The target is a homeodomain phBC6A51-type domain-containing protein from a Poribacteria bacterium, possibly just one domain of it: MRRLNTKNILTACEMSFAGKTDTEIATTLETSVSNVSRWRKNPIWIEFEQELITAHKESLLEAHRLATLED

The starting binder is a nanobody of 126 residues: QVQLQESGGGLVQAGGSLRLSCAASGSNIYIYSVGWYRQAPGKEREFVAGITYLDNTKYADSVKGRFTISRDNAKNTVYLQMNSLKPEDTAVYYCAVYRPTGGGGVDFNPRTASYWGQGTQVTVSS

Computed backbone of the complex, before any changes:
């Protein structure tokens, strides 16, 4: 239903962010490559990807901050 | 940017029940993992219950079997159903959200929460 589709879209977005191809995503989630391509345009994917990007930027900034403390 | 508002707190006798709500605005709650925390006077804030964006749940040992966390994405709200309340459950209850970390788990560490609500007081009288 709507909730199940949401979980699949969130999982697919995470896999894509981690470098998985649409083919790998489709195989893992037992769906079609065209369906994964359609999910990329879904507002849920777009919003979740922005949050992943924000969290990744924060992690990189924290790692840089820690690397400079020894000076 | 998400804003969180807790509600549903109050005064209740021991053995009673309350349901807390954490209503989100500015963003969709279903892209976040959500934790409930509590802080009693003179104590550190402690984890109570959490639900991930994939609906996996965790509970502190002190509340297992008594409290249930749930999510209603249509209402953009996370709930904490608290049953069999005890005086030691008296605290200010906070909800917090966690950004997804790209396949990492959620440890529900209050130091890494992204956004916090303002809190709701729960008082359990004997």
């Amino acid at each position: 239903m709507r909730r199940l589709n949401t979980k699949n879209i969130l999982t697919a977005c995470e896999m894509s962010f981690a470098g998985k191809t649409d083919t790998e995503i489709a195989t893992t989630l037992e769906t079609s490559v065209s369906n994964v391509s359609r999910w990329r345009k879904n507002p849920i994917w777009i919003e979740f990807e922005q949050e992943l990007i924000t969290a990744h930027k924060e992690s990189l900034l924290e790692a840089h901050r820690l690397a400079t403390l020894e000076d | 940017q998400v804003q969180l508002q807790e509600s549903g707190g109050g005064l209740v006798q021991a053995g009673g029940s309350l349901r807390l709500s954490c209503a989100a605005s500015g963003s969709n709650i279903y892209i976040y993992s959500v934790g409930w925390y509590r802080q009693a006077p003179g104590k550190e804030r402690e984890f109570v219950a959490g639900i991930t964006y994939l609906d996996n749940t965790k509970y502190a040992d002190s509340v297992k079997g008594r409290f249930t966390i749930s999510r209603d994405n249509a209402k953009n709200t996370v709930y904490l159903q608290m049953n069999s309340l005890k005086p030691e459950d008296t605290a200010v209850y906070y909800c917090a959200v966690y950004r997804p970390t790209g396949g990492g788990g959620v440890d529900f560490n209050p130091r890494t929460a992204s956004y916090w609500g303002q809190g709701t007081q729960v008082t359990v009288s004997s």

The site is a helical surface where the target's greasy Leu10, Ile44, Phe48 and Leu52 lie among the acidic Glu14, Glu47, Glu51 and Glu58, with Lys7 adding a positive charge. The nanobody meets it with all three binding loops, CDR1 to CDR3. Numbering runs sequentially along each chain and follows no antibody scheme.

Every structure and binding effect here is computed, not measured. Each step makes substitutions in the incumbent, the best design so far, and is judged against it.

What does changing the binder's tyrosine 32 to phenylalanine do to its affinity for the target?

Result: Nothing meaningful; predicted affinity holds steady. In CDR1, Tyr32 rests against the target's Glu51 and hydrogen bonds to it. Phenylalanine keeps the ring contact but lacks the hydroxyl, so that bond appears dispensable here. Tyrosine stays.

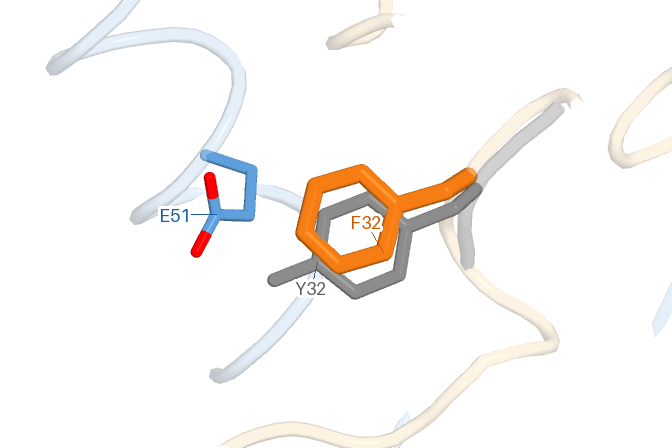
Tyrosine 32 to phenylalanine beside Glu51, with the old side chain gray, the new one orange and the target blue. These views use one predicted model apiece and draw its polar contacts as dashes; only those that persist from model to model count as bonds in the text.

Is the interface damaged by changing asparagine 28 to valine, arginine 99 to tyrosine and proline 100 to methionine together?

Result: Yes, predicted binding suffers. In the incumbent, CDR1's Asn28 hydrogen bonds to the target's Glu47. In CDR3, Arg99 forms salt bridges with Glu51 and Glu58, while Pro100 nestles against Phe48, Glu51 and Leu52. The variant cannot be placed reliably, and no single substitution can be blamed. All are dropped.

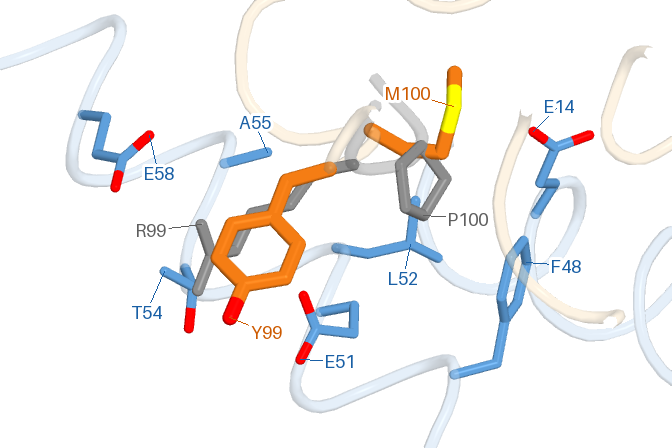
Proline 100 to methionine and arginine 99 to tyrosine, overlaid on the earlier pose near the target's Phe48, Glu51 and Glu58.

Is binding preserved, improved or reduced by changing tyrosine 32 to leucine?

Result: Preserved, by prediction. Leucine only grazes the target's Glu51, and other contacts shift. The binder's Leu54 picks up the target's Leu10 as Tyr53 lets go of it, while Asn28 loses its close fit against Glu47 and Tyr30 leaves Thr6. With no net gain, the incumbent stands.

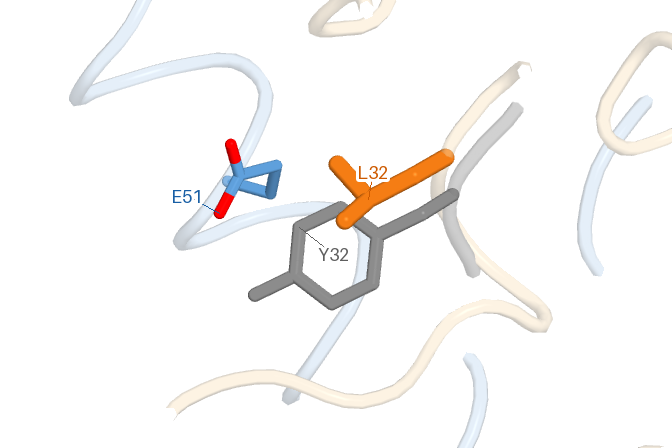
Tyrosine 32 to leucine beside the target's Glu51.

What happens to affinity on changing tyrosine 53 to leucine, arginine 99 to glutamine and proline 100 to serine?

Result: Predicted affinity falls. Tyr53, in CDR2, lies against the target's Leu10, Glu14 and Phe48 and hydrogen bonds to Glu14. The variant gives up that ring, the charge at 99 and the rigid proline at once, and has no dependable pose. Any of these losses could matter, and none of the substitutions is kept.

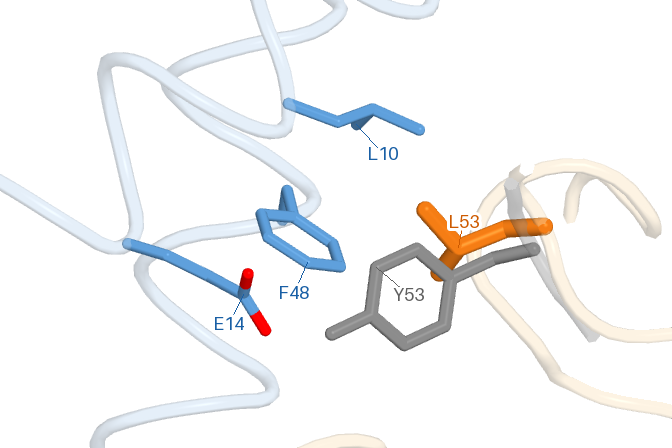
Tyrosine 53 to leucine, overlaid on the earlier pose beside the target's Leu10, Glu14 and Phe48.

Does changing tyrosine 32 to histidine harm the interface?

Result: No, modelled binding likely holds. Like phenylalanine, histidine sits against the target's Glu51 without the hydrogen bond. A smaller, more polar ring seems adequate but no better, so Tyr32 remains.

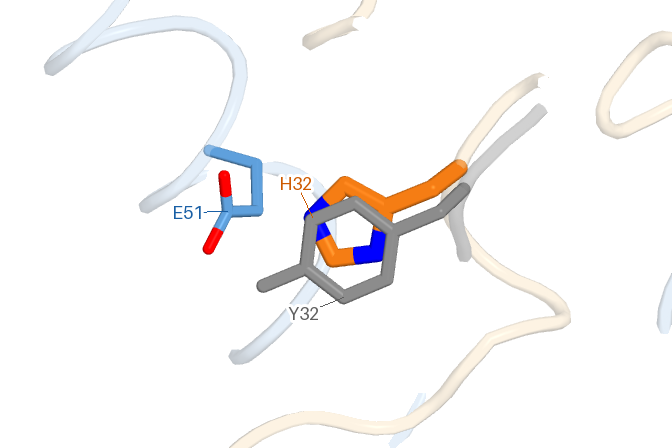
Tyrosine 32 to histidine next to the target's Glu51.

Does changing glycine 102 to leucine preserve, improve or reduce binding?

Result: Predicted binding is preserved. Gly102 in CDR3 merely brushes the target's Glu14 and Leu52, whereas leucine reaches Phe17 and Ala18. Those nonpolar partners suit it, yet the added contact brings no clear benefit, and the incumbent keeps glycine.

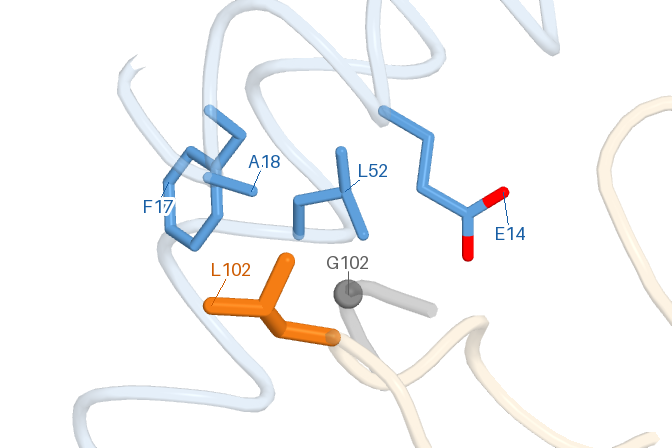
Glycine 102 to leucine among the target's Glu14, Phe17, Ala18 and Leu52.

What does changing tyrosine 30 to phenylalanine do to affinity?

Result: It raises predicted affinity. Both rings at this CDR1 position lie against the target's Thr6 and Ile44, so the contacts alone do not explain the gain. Possibly the hydroxyl, which has no hydrogen bond to the target, is costly to bury beside isoleucine. Phe30 joins the incumbent.

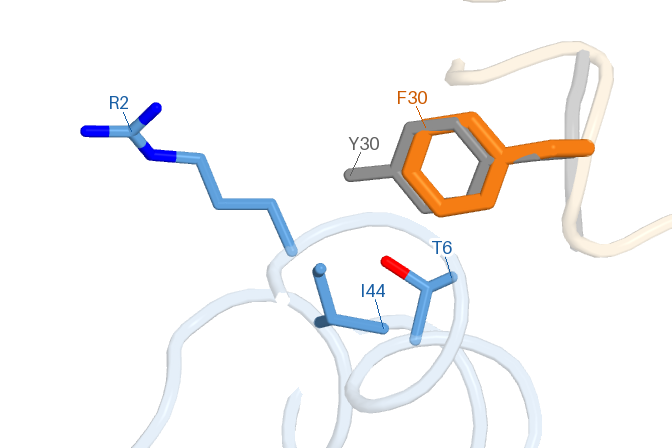
Tyrosine 30 to phenylalanine near the target's Arg2, Thr6 and Ile44.

Is the interface hurt by changing tyrosine 32 to methionine?

Result: Yes, binding is expected to suffer. A flexible chain replaces the ring that meets the target's Glu51, and no trustworthy pose emerges. Ring loss is not a full explanation, since leucine is tolerated in the starting design. Tyr32 stays.

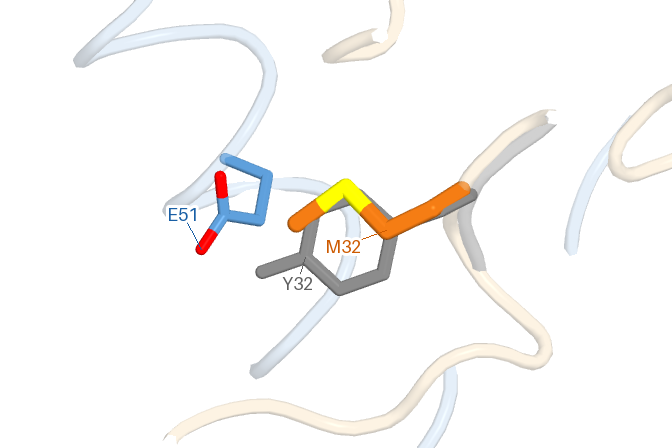
Tyrosine 32 to methionine beside the target's Glu51.

Is binding preserved, improved or reduced following a change of proline 100 to arginine?

Result: Reduced, in the prediction. Arginine might seem a match for nearby glutamates, but the compact proline also touches the target's Phe48 and Leu52, poor company for a long, charged side chain. The variant's placement is uncertain, so that mismatch is only an inference. Proline is retained.

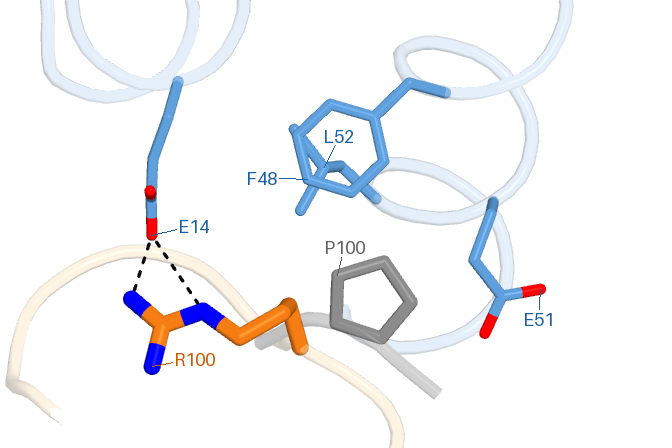
Proline 100 to arginine among the target's Glu14, Phe48, Glu51 and Leu52.

How does affinity respond to changing tyrosine 53 to tryptophan?

Result: Computed affinity rises. Tryptophan keeps the contacts with the target's Leu10, Glu14 and Phe48 and extends to Thr11, though the hydrogen bond to Glu14 is gone. Broader coverage of this partly hydrophobic patch seems to be worth more than that bond. Trp53 is carried forward.

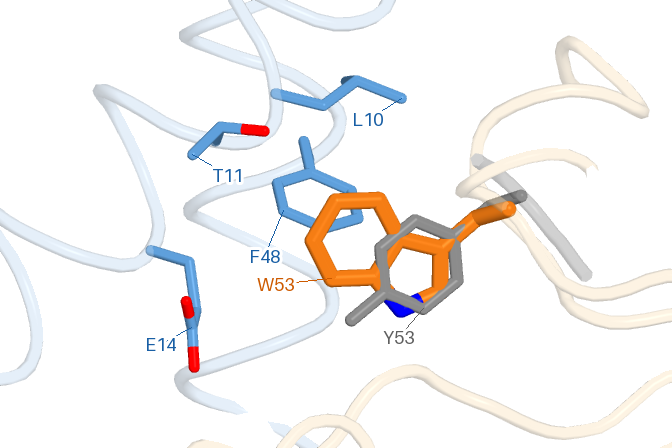
Tyrosine 53 to tryptophan against the target's Leu10, Thr11, Glu14 and Phe48.

Does changing asparagine 28 to tyrosine damage the interface?

Result: No, it is predicted to benefit binding. The hydrogen bonds from Asn28 to the target's Glu47, including one through the backbone, disappear. Tyrosine instead leans on both Glu47 and Ile44. Exposed hydrogen bonds compete with water, which may be why covering nonpolar surface pays better. Tyr28 enters the incumbent.

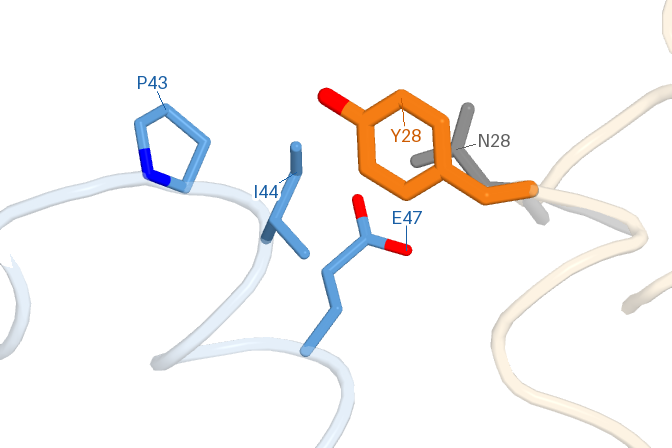
Asparagine 28 to tyrosine near the target's Pro43, Ile44 and Glu47.

Is binding preserved, improved or reduced when we change leucine 54 to isoleucine?

Result: Preserved, according to the modelling. By now this CDR2 residue holds the target's Lys7 through a backbone hydrogen bond. Isoleucine makes the same bond, as one might expect when only side-chain branching changes. The incumbent keeps leucine.

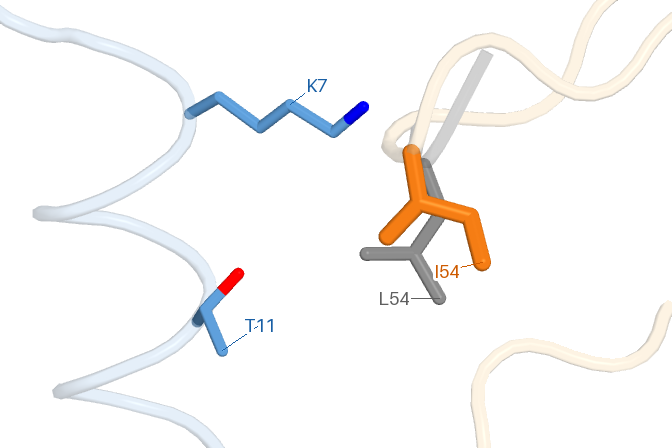
Leucine 54 to isoleucine near the target's Lys7 and Thr11.

What does changing arginine 99 to lysine do to affinity?

Result: It lowers predicted affinity. Lysine keeps the salt bridge to the target's Glu58 and still touches Glu51 and Ala55, but loses the bridge to Glu51 and the contact with Thr54. Arginine's broad, forked tip can apparently span the two glutamates where lysine's single amino group cannot. Arg99 stays.

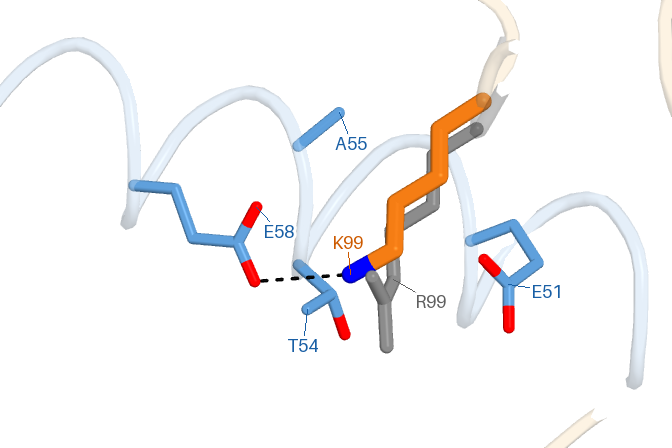
Arginine 99 to lysine beside the target's Glu51, Thr54, Ala55 and Glu58.

Would changing phenylalanine 30 to tryptophan harm the interface?

Result: Yes, predicted binding suffers badly. Phenylalanine fits against the target's Thr6 and Ile44, while the tryptophan variant cannot be positioned with confidence. As tyrosine also trails phenylalanine, this spot may have little room for anything larger or more polar. Phe30 remains.

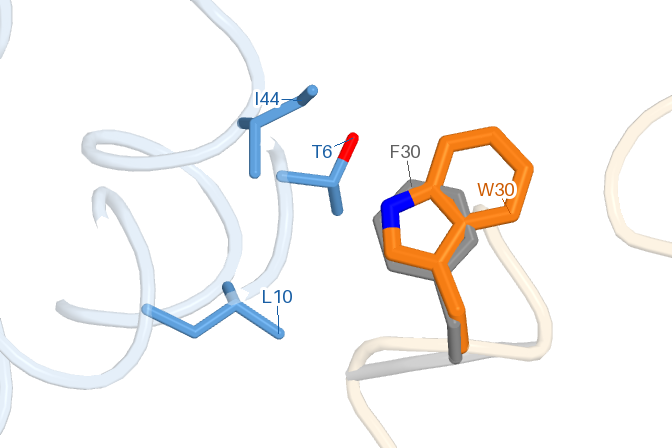
Phenylalanine 30 to tryptophan near the target's Thr6, Leu10 and Ile44.

Is binding preserved, improved or reduced by combining leucine 54 to glutamate, glycine 102 to leucine and phenylalanine 108 to tyrosine?

Result: Improved, as computed. Glu54 keeps the backbone bond to the target's Lys7, although its charge sits close to the like-charged Glu14. Leu102 again reaches Phe17 and Ala18. Position 108, in CDR3, has no stable contact with the target before or after. The leucine alone makes no clear difference in the starting design and the others are untested singly, so the credit belongs to the set. All three are carried forward.

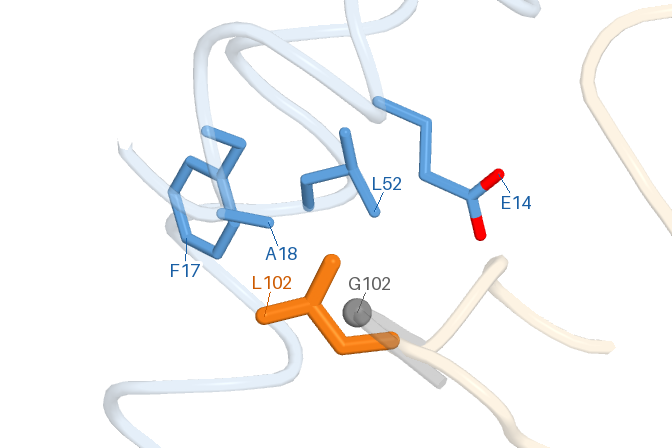
Glycine 102 to leucine with the target's Glu14, Phe17, Ala18 and Leu52.

What effect does changing tyrosine 32 to asparagine have on affinity?

Result: Predicted affinity drops sharply. The short asparagine scarcely reaches the target's Glu51. The binder's Ile31 gains contact with that glutamate, while Leu102 loses Ala18. Leucine at 32 makes similarly faint contact without penalty in the starting design, so these contacts do not account for so large a drop. Tyr32 is kept.

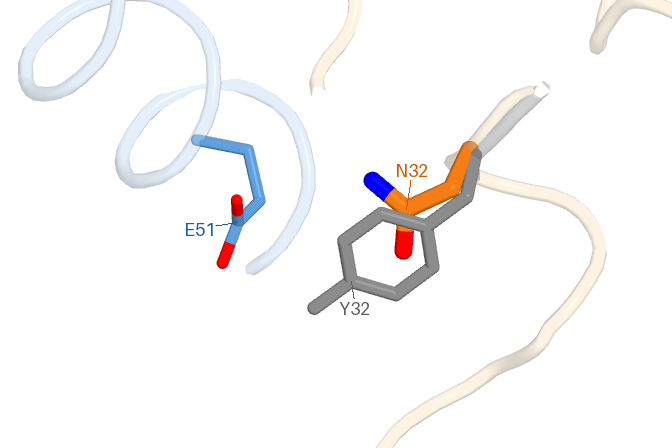
Tyrosine 32 to asparagine beside the target's Glu51.

Does changing proline 100 to glutamine damage the interface?

Result: Yes, modelled binding likely suffers. Glutamine stays against the target's Phe48 and Leu52 and adds a hydrogen bond to Glu14, but it loses Glu51, and the binder's Trp53 no longer rests on Glu14. Together with the arginine result, this suggests that proline's compact shape or its stiffening of the loop matters. The substitution is dropped.

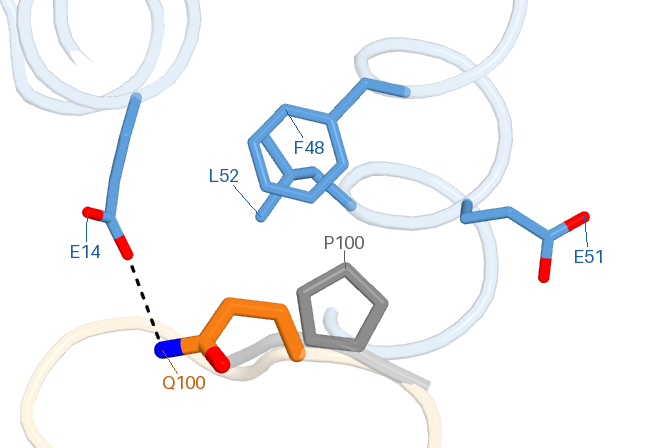
Proline 100 to glutamine among the target's Glu14, Phe48, Glu51 and Leu52.

The best design overall carries Tyr28, Phe30, Trp53, Glu54, Leu102 and Tyr108. It is predicted to bind far better than the starting nanobody, with moderate confidence in the modelled interface.

Its sequence is: QVQLQESGGGLVQAGGSLRLSCAASGSYIFIYSVGWYRQAPGKEREFVAGITWEDNTKYADSVKGRFTISRDNAKNTVYLQMNSLKPEDTAVYYCAVYRPTLGGGVDYNPRTASYWGQGTQVTVSS

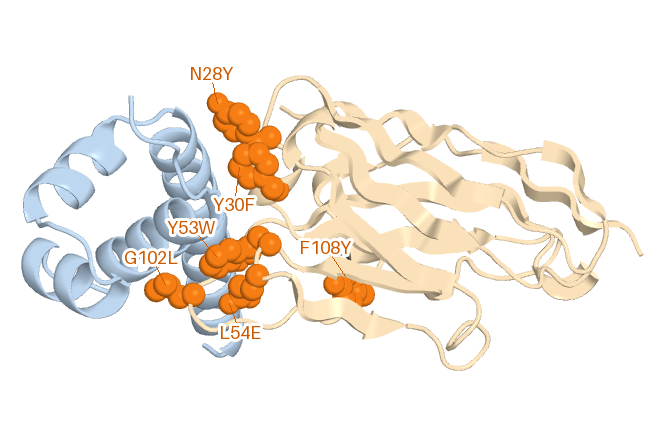
The final complex, with the target pale blue, the binder pale orange and the side chains that differ from the start as orange spheres.

For this target, the predictions favor aromatic rings sized to each patch. That means tyrosine at binder position 28 over the target's Ile44 and Glu47, phenylalanine at 30 against Thr6 and Ile44, and tryptophan at 53 across Leu10, Glu14 and Phe48. In CDR3 they favor arginine at 99, bridging Glu51 and Glu58, and proline at 100, seated against Phe48 and Leu52. The binder's Ser27 hydrogen bond to Glu47 and Ile31 contacts with Glu47 and Phe48 complete this core, though neither residue is tested.

Binder position 32, beside the target's Glu51, is best left as tyrosine, although phenylalanine, histidine and leucine are tolerated in the starting design. Glu54, Leu102 and Tyr108 are favored only as a group. The predictions argue against tryptophan at 30, methionine or asparagine at 32, lysine at 99, and arginine or glutamine at 100. Despite the site's many charges, they generally favor well-fitted nonpolar contact over keeping or adding a hydrogen bond.